The target was muramidase-2 from Eubacteriales, possibly a single domain of the protein. Its binding site consisted mainly of short helices and the loops around them, and the binder was an antibody Fv.

Target sequence: MEMVQYTVRPGNTLFGIAQFFQTTVNDILKYNNIQTPDAIFVGQVLTVPAGSAETQYHVARPGDSLWIIAQMHGTTVDNLSRLNGLSNPNVIYPGQIIKVR

Starting heavy and light chains: VH: QVQLVQSGAEVKKPGASVKVSCKASGYTFTNYLIHWVRQAPGQGLEWMGYIIPRYGDTKYAQNFQDRVTMTRDTSISTAYMELSRLRSDDTAVYYCARADVGPTQPTMDYWGQGTTVTVSS VL: DIVMSQSPSSLSASVGDRVTITCKSSQSIYDSFLKKNHLAWYQQKPGKSPKLLIYWASTRESGVPDRFSGSGSGTDFTLTISSLQPEDFATYYCQQYYLPQTFGQGTKLEIK

Backbone model:
Amino acid sequence: MEMVQYTVRPGNTLFGIAQFFQTTVNDILKYNNIQTPDAIFVGQVLTVPAGSAETQYHVARPGDSLWIIAQMHGTTVDNLSRLNGLSNPNVIYPGQIIKVR
Amino acid sequence: QVQLVQSGAEVKKPGASVKVSCKASGYTFTNYLIHWVRQAPGQGLEWMGYIIPRYGDTKYAQNFQDRVTMTRDTSISTAYMELSRLRSDDTAVYYCARADVGPTQPTMDYWGQGTTVTVSS
Amino acid sequence: DIVMSQSPSSLSASVGDRVTITCKSSQSIYDSFLKKNHLAWYQQKPGKSPKLLIYWASTRESGVPDRFSGSGSGTDFTLTISSLQPEDFATYYCQQYYLPQTFGQGTKLEIK
């Protein structure tokens, strides 16, 4: 875990920032004394505990999709593609190991 | 023909629990999600969570996390939603709805008829 | 949670009118890998279950009349009814499914 100083940019959300730094919204809130997730503003400097989220995997099962895996693990298909180097959202195989964080 | 048939209306006291059933027919039950959505009188729709019938996995909305339990019995193609520690503001119509798990249509295409739950002292 | 805000809360219109209902999300619901906006529209008549109209922001569900169309991207979305029919008087809800599901508060469409 590394404490990083990050300046909020237009369009940022705590969720997006947490995904980028491999941390959680709760951890960002904790280290910045923020009461609600929507109380950030452009130019605000956040202390981000980068890497505080533990790595987690999902083994794809028959009938899984990237969408349902993302829903189950509180992430997005876009983030799953980034974490796993995926090129085709419609192709996952039973037994495939998908990094979810 | 896809159909979701829910259990009948319930009247409960505050502090009690309610368990609503949703029986599916006309499709392969284990191929689709079951969502639960409620609607208080004169109010909008509120998502409560879903269950994956094939595996039993659940996801609950944050504000129901510690009061709701969703289960299923695949042998009779039936999903259940149980809400505990009822209060008067839990008075609502409770719906089940199916959704495709795949990337083509992860939205609620067929809905049950609704189950009215009234919580009054 | 992603907050979905609809406007207007209610409106009155006549048969044959063009009607637009807007829905705004508190953050983008576009997924750049799927290239899809995670937005659905539902119709609900009094005493009835909701009915799916539109998904992926602009894709019409099977059996939904051509007069219903959806548009928008990112955070701003619109449902349009091009020529209002008597059976279209209902409450309309938008819903996002990008993150845990949330609905807009609804728009009640009444006959003038």

Residues are numbered sequentially along each chain, not by an antibody scheme. In the starting design, the heavy chain met target R61 and a hydrophobic patch of W67, I68 and M72, while the light chain covered the target stretch from T76 to P89. All structures and binding outcomes were computed from modelled interfaces, and none was measured. Each mutant was made from the best design so far, called the reference, and compared with it.

The first mutant carried light F33I in CDR-L1, where the phenylalanine had rested against target V77, D78, S81 and the loop from L86 to P89. The variant showed greatly reduced predicted binding to the target. It could not be placed reliably, so its contacts were unknown. A shorter, beta-branched isoleucine probably could not span the surface that the flat ring had covered.

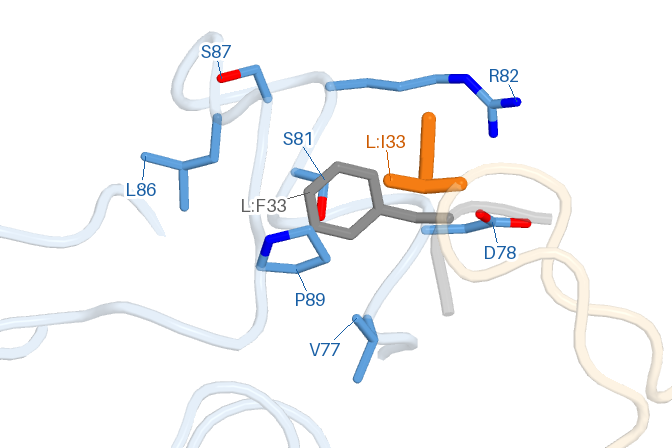
Light F33I near target V77, D78, S81, L86 and P89, with the old side chain in gray, the new one in orange and target residues in blue. In every panel, a dashed line is a polar contact in that particular model; the text goes by what most predictions agree on, which may be fewer bonds.

Heavy P106G altered a CDR-H3 proline that lay against target W67. With this mutation applied, binding was predicted to be much weaker, and no dependable complex emerged. Proline offers a small nonpolar ring to a tryptophan and also stiffens its own loop. Glycine does neither, and either loss might have been responsible.

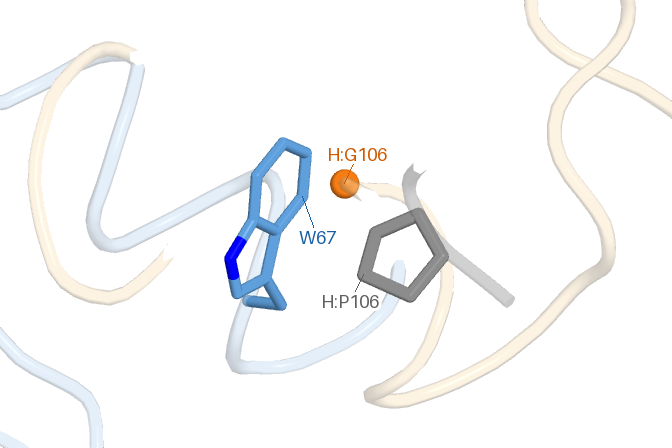
Heavy P106G beside target W67.

The next mutant combined heavy I52Y, light S32D and light F33Y. Heavy I52, in CDR-H2, had touched target I68 and M72, light S32 had hydrogen-bonded to target D78, and light F33 had covered the surface from target V77 to P89. Together, the changes increased the computed affinity, and this mutant became the reference.

Heavy Y52 kept the isoleucine's partners and added a hydrogen bond to the backbone of target G63. Light Y33 retained much of the ring packing and bonded to the backbone of target L86, S87 and N88. Light D32 held target D78 through its own backbone, while light D31 lost its bond to the backbone of target V77. Tyrosine's pairing of a ring with a hydroxyl plausibly suited these spots, where nonpolar surface adjoined exposed backbone, but the gain could not be assigned to any one mutation.

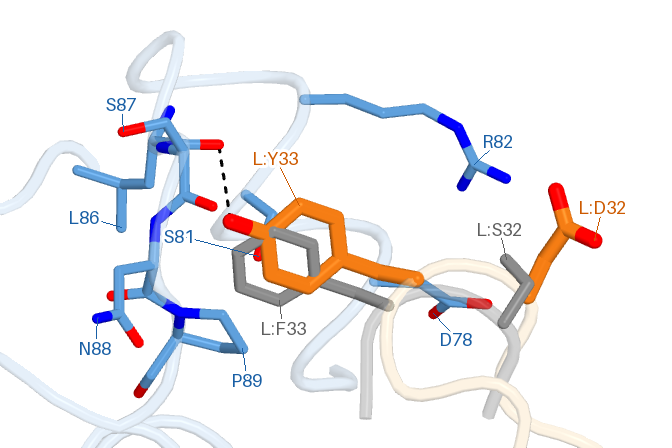
Light F33Y and light S32D with target D78, S81 and the loop from L86 to P89.

Light D31H replaced a CDR-L1 aspartate that touched target D78 and bonded to its backbone, which put two negative charges close together. Under this variant, interaction with the target was predicted to be disfavoured, and the binding geometry was uncertain. Removing the like charge was therefore not enough. The bulkier histidine may have fitted poorly so near the target helix.

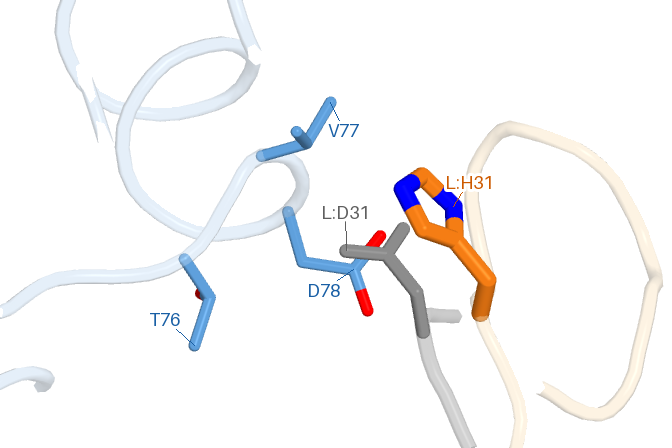
Light D31H next to target T76, V77 and D78.

Heavy V101Y, light D31N and light Q101Y were tried together. Heavy V101, in CDR-H3, had bonded through its backbone to target S65, light D31 had sat against target D78, and light Q101, in CDR-L3, had only grazed target W67 and Q71. Introducing the three mutations lowered predicted binding sharply and left no trustworthy model of the contacts. Two large new rings might have crowded the interface, although their effects could not be separated from that of the asparagine.

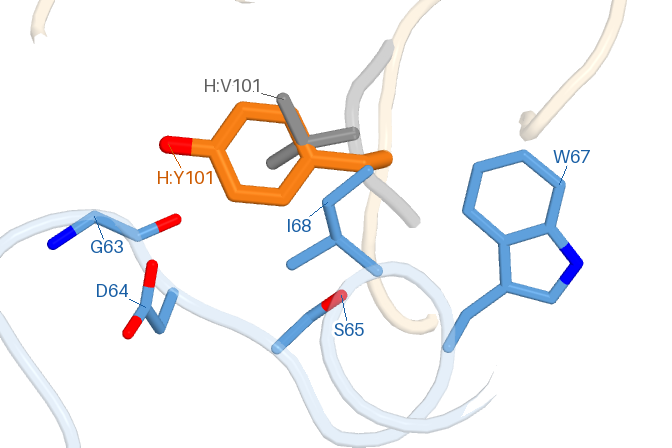
Heavy V101Y, overlaid on the reference pose, near target S65, W67 and I68.

Heavy Y50E changed a CDR-H2 tyrosine that leaned on target I68 and Q71. The variant showed far poorer computed binding, with no well-defined position on the target. A carboxylate is costly to strip of water, and here it would probably have been buried near target I68 without a positive partner.

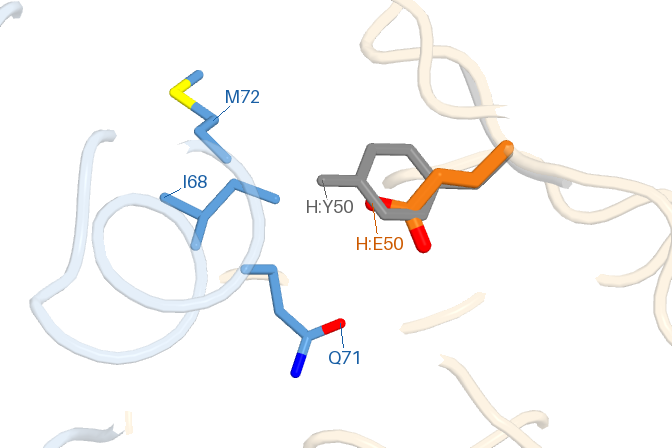
Heavy Y50E, overlaid on the reference pose, with target I68, Q71 and M72.

Further along CDR-H2, heavy D57Y replaced the aspartate that formed a salt bridge with target R61 and touched target M72. With the tyrosine in place, modelled binding was severely reduced, and the complex could not be predicted with confidence. The likeliest cause was the loss of the charge pair, which a larger, neutral side chain could not supply.

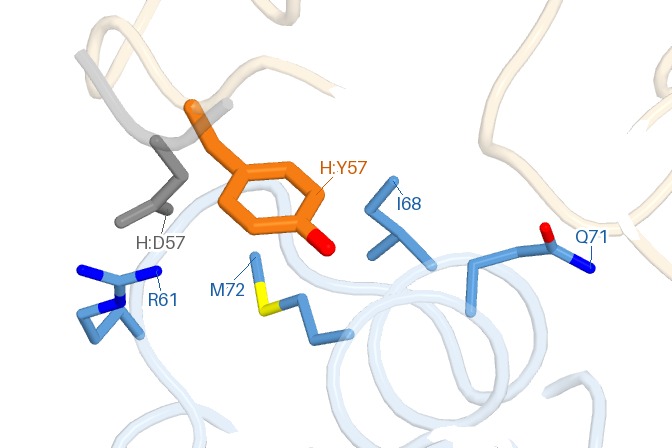
Heavy D57Y among target R61, I68, Q71 and M72.

Light L34V and light Y98T each shortened a side chain. The CDR-L1 leucine had contacted target V77 and P89, and the CDR-L3 tyrosine had lain over target T76. The pair greatly decreased the predicted affinity and gave no reliable arrangement to inspect. Both replacements branch close to the backbone and may have fallen short of the target, but either one could have caused most of the loss.

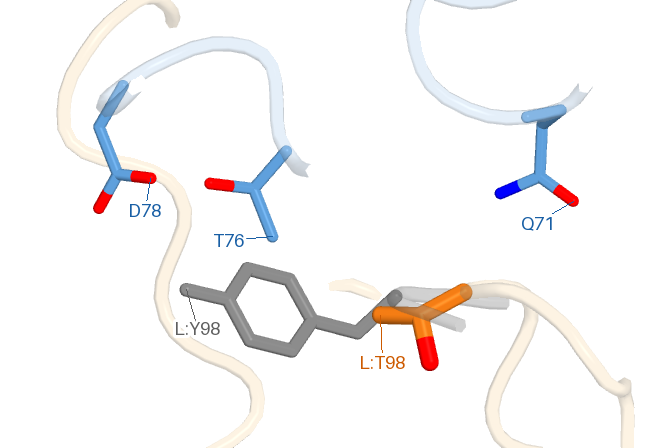
Light Y98T, overlaid on the reference pose, near target Q71, T76 and D78.

Light D31S returned to the aspartate that bonded to the backbone of target D78 while sitting near its charge. Under this variant, the interaction was predicted to be favoured, and it became the reference. Light S31 hydrogen-bonded to target D78, and the backbone of light L99 gained a bond to target Q71, although light D32 now lay near the charge of target D78. Set beside the histidine result, this suggested that the position suited a small, neutral hydrogen-bond donor.

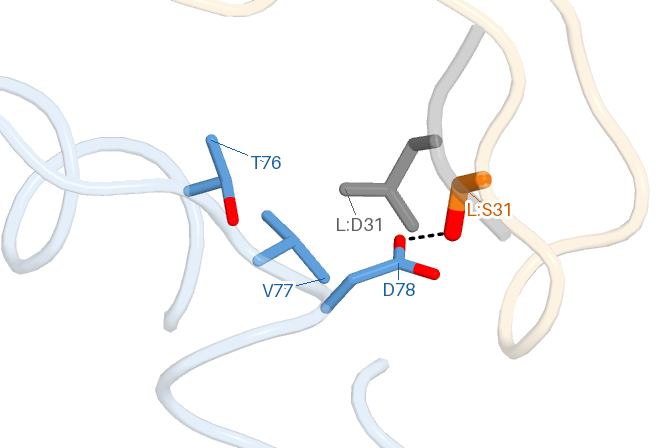
Light D31S next to target T76, V77 and D78.

Heavy D57I, light Y33L and light Q101L placed aliphatic side chains at three sites. In the reference, heavy D57 paired with target R61, light Y33 contacted target D78, S81, R82 and P89, and light Q101 brushed target W67 and Q71. Introducing them lowered computed binding by a wide margin, and the new contacts could not be established. No mutation was isolated, but the result echoed the earlier losses on removing the salt bridge or the aromatic ring.

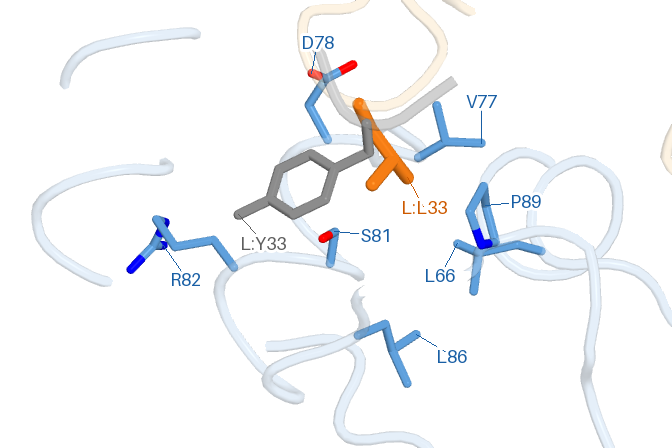
Light Y33L with target V77, D78, S81, R82, L86 and P89.

Heavy Y50S removed the ring that rested on target I68 and Q71. The variant showed improved predicted binding and was carried forward as the reference. The serine itself scarcely reached target M72, but contacts shifted elsewhere: heavy K59 met target M72, and light P100 met target G74. Hydrogen bonds from heavy R54 to the backbone of target P62 and from the light Y97 backbone to target W67 disappeared. The smaller residue may have let the partners settle differently. Since the ring proved dispensable, the earlier glutamate had probably suffered from its charge.

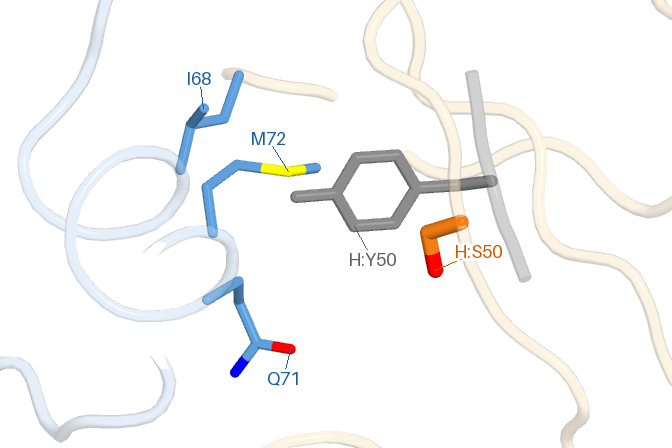
Heavy Y50S with target I68, Q71 and M72.

Heavy L33R changed a CDR-H1 leucine in contact with target W67. With this mutation applied, binding was expected to be drastically reduced, and no convincing bound structure was obtained. Arginine can stack on tryptophan, but its length and charge presumably did not fit this hydrophobic part of the interface.

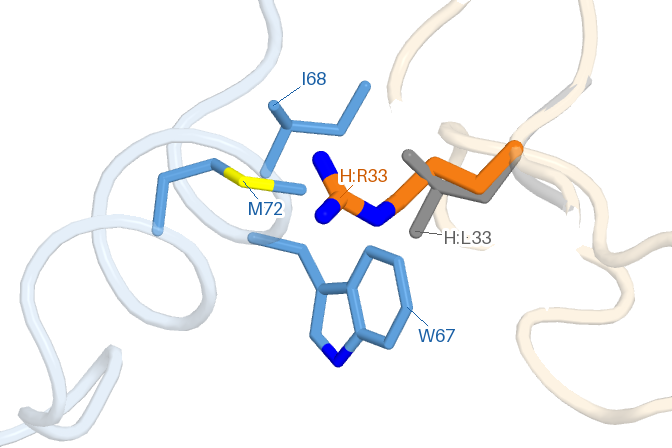
Heavy L33R, overlaid on the reference pose, near target W67, I68 and M72.

Heavy K59V replaced the CDR-H2 lysine that had come to lie against target M72. The change decreased the predicted affinity. Valine still touched the same methionine, so the contacts did not explain the difference.

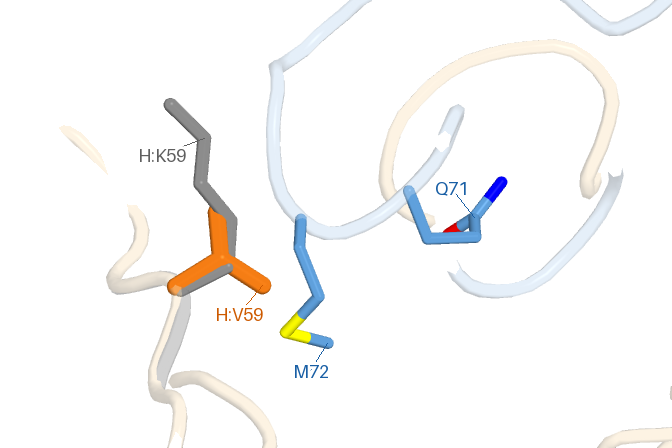
Heavy K59V near target Q71 and M72, with the reference overlaid on the mutant's pose.

Light D32S restored the starting residue at a position where aspartate bonded through its backbone to target D78 and lay near its charge. Under this variant, the computed interaction was essentially unaffected, so the reference kept light D32. Serine preserved the backbone bond, added a side-chain bond to target D78 and removed the like charge. That these brought no clear benefit suggested that the backbone contact mattered more here than the side chain.

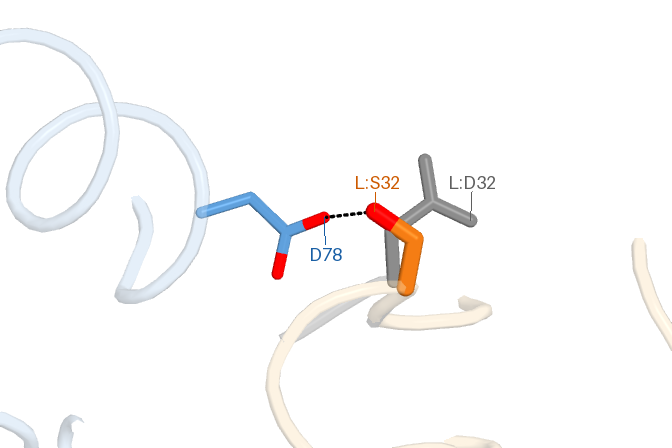
Light D32S beside target D78, with the reference overlaid on the mutant's pose.

Light Y98N and light Q101L both fell in CDR-L3. The tyrosine had covered target T76 and D78, and the glutamine by now hydrogen-bonded to target Q71. Introducing the pair lowered predicted binding steeply. Light N98 reached only target T76, and light L101 made marginal contact with target Q71. Light P100 also left target G74, although light Y33 gained contact with target L86. The loss probably reflected the missing ring, the missing hydrogen bond or both.

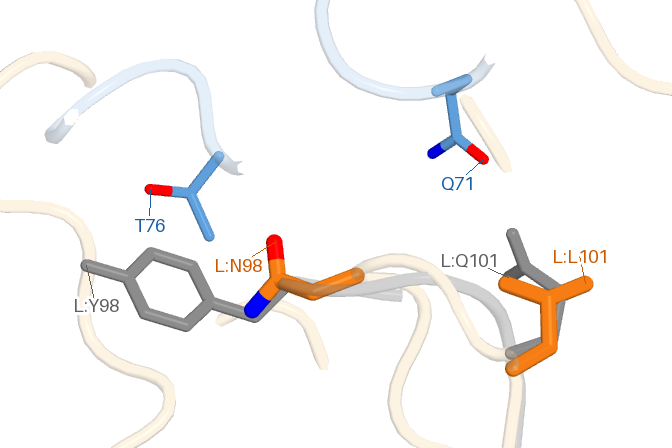
Light Y98N and light Q101L near target Q71 and T76, with the reference overlaid on the mutant's pose.

Light L34Y and light P100G changed a CDR-L1 leucine touching target V77 and a CDR-L3 proline touching target G74. These changes increased the modelled affinity, and the mutant became the reference. Light Y34 stayed on target V77, light G100 only skimmed target Q71, and the neighbouring light Y33 gained packing against target L66, V77 and N88. A larger neighbour or a more flexible CDR-L3 might have seated that ring better, but the two mutations were not tested separately.

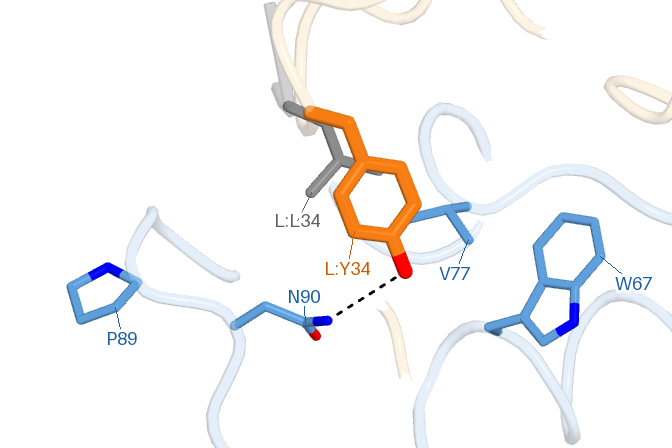
Light L34Y with target W67, V77, P89 and N90.

This last reference was the best design overall, with a confidently modelled interface and far better predicted binding than the start. It carried heavy Y50S and I52Y, together with light D31S, S32D, F33Y, L34Y and P100G.

Final heavy and light chains: VH: QVQLVQSGAEVKKPGASVKVSCKASGYTFTNYLIHWVRQAPGQGLEWMGSIYPRYGDTKYAQNFQDRVTMTRDTSISTAYMELSRLRSDDTAVYYCARADVGPTQPTMDYWGQGTTVTVSS VL: DIVMSQSPSSLSASVGDRVTITCKSSQSIYSDYYKKNHLAWYQQKPGKSPKLLIYWASTRESGVPDRFSGSGSGTDFTLTISSLQPEDFATYYCQQYYLGQTFGQGTKLEIK

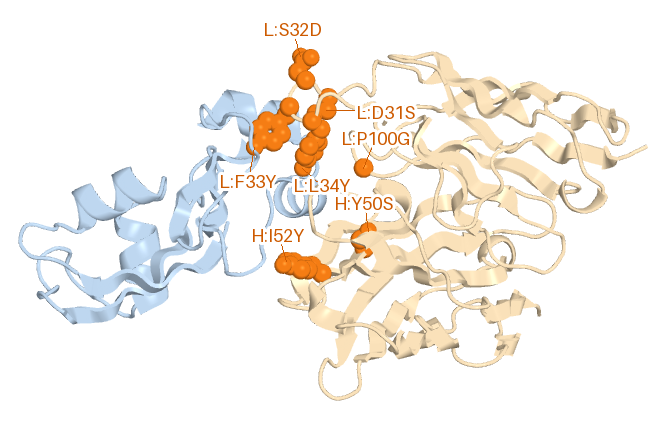
The whole final complex, with the target in pale blue, the binder in pale orange and the side chains that differ from the start as orange spheres.

On the light chain, the predictions favoured an aromatic ring at position 33, spread across target L66, V77, S81 and the loop from L86 to N88. They preferred a small, neutral donor at light 31 facing target D78, while light 32 accepted either serine or aspartate. The best design also had tyrosines at light 34 and 98, over target V77 and T76, and a glutamine at light 101 bonded to target Q71, though the evidence for these three came only from combined mutations.

On the heavy chain, the predictions favoured an aspartate at 57 to pair with target R61, and leucine at 33 and proline at 106 against the hydrophobic patch of target W67 and I68. Serine was the preferred residue of those tried at heavy 50, lysine outranked valine at heavy 59, and a tyrosine at heavy 52 offered both packing and a bond to the target backbone. They argued against placing charge at heavy 33 or 50, giving up the salt bridge, or trading the rings at light 33 and heavy 106 for smaller residues.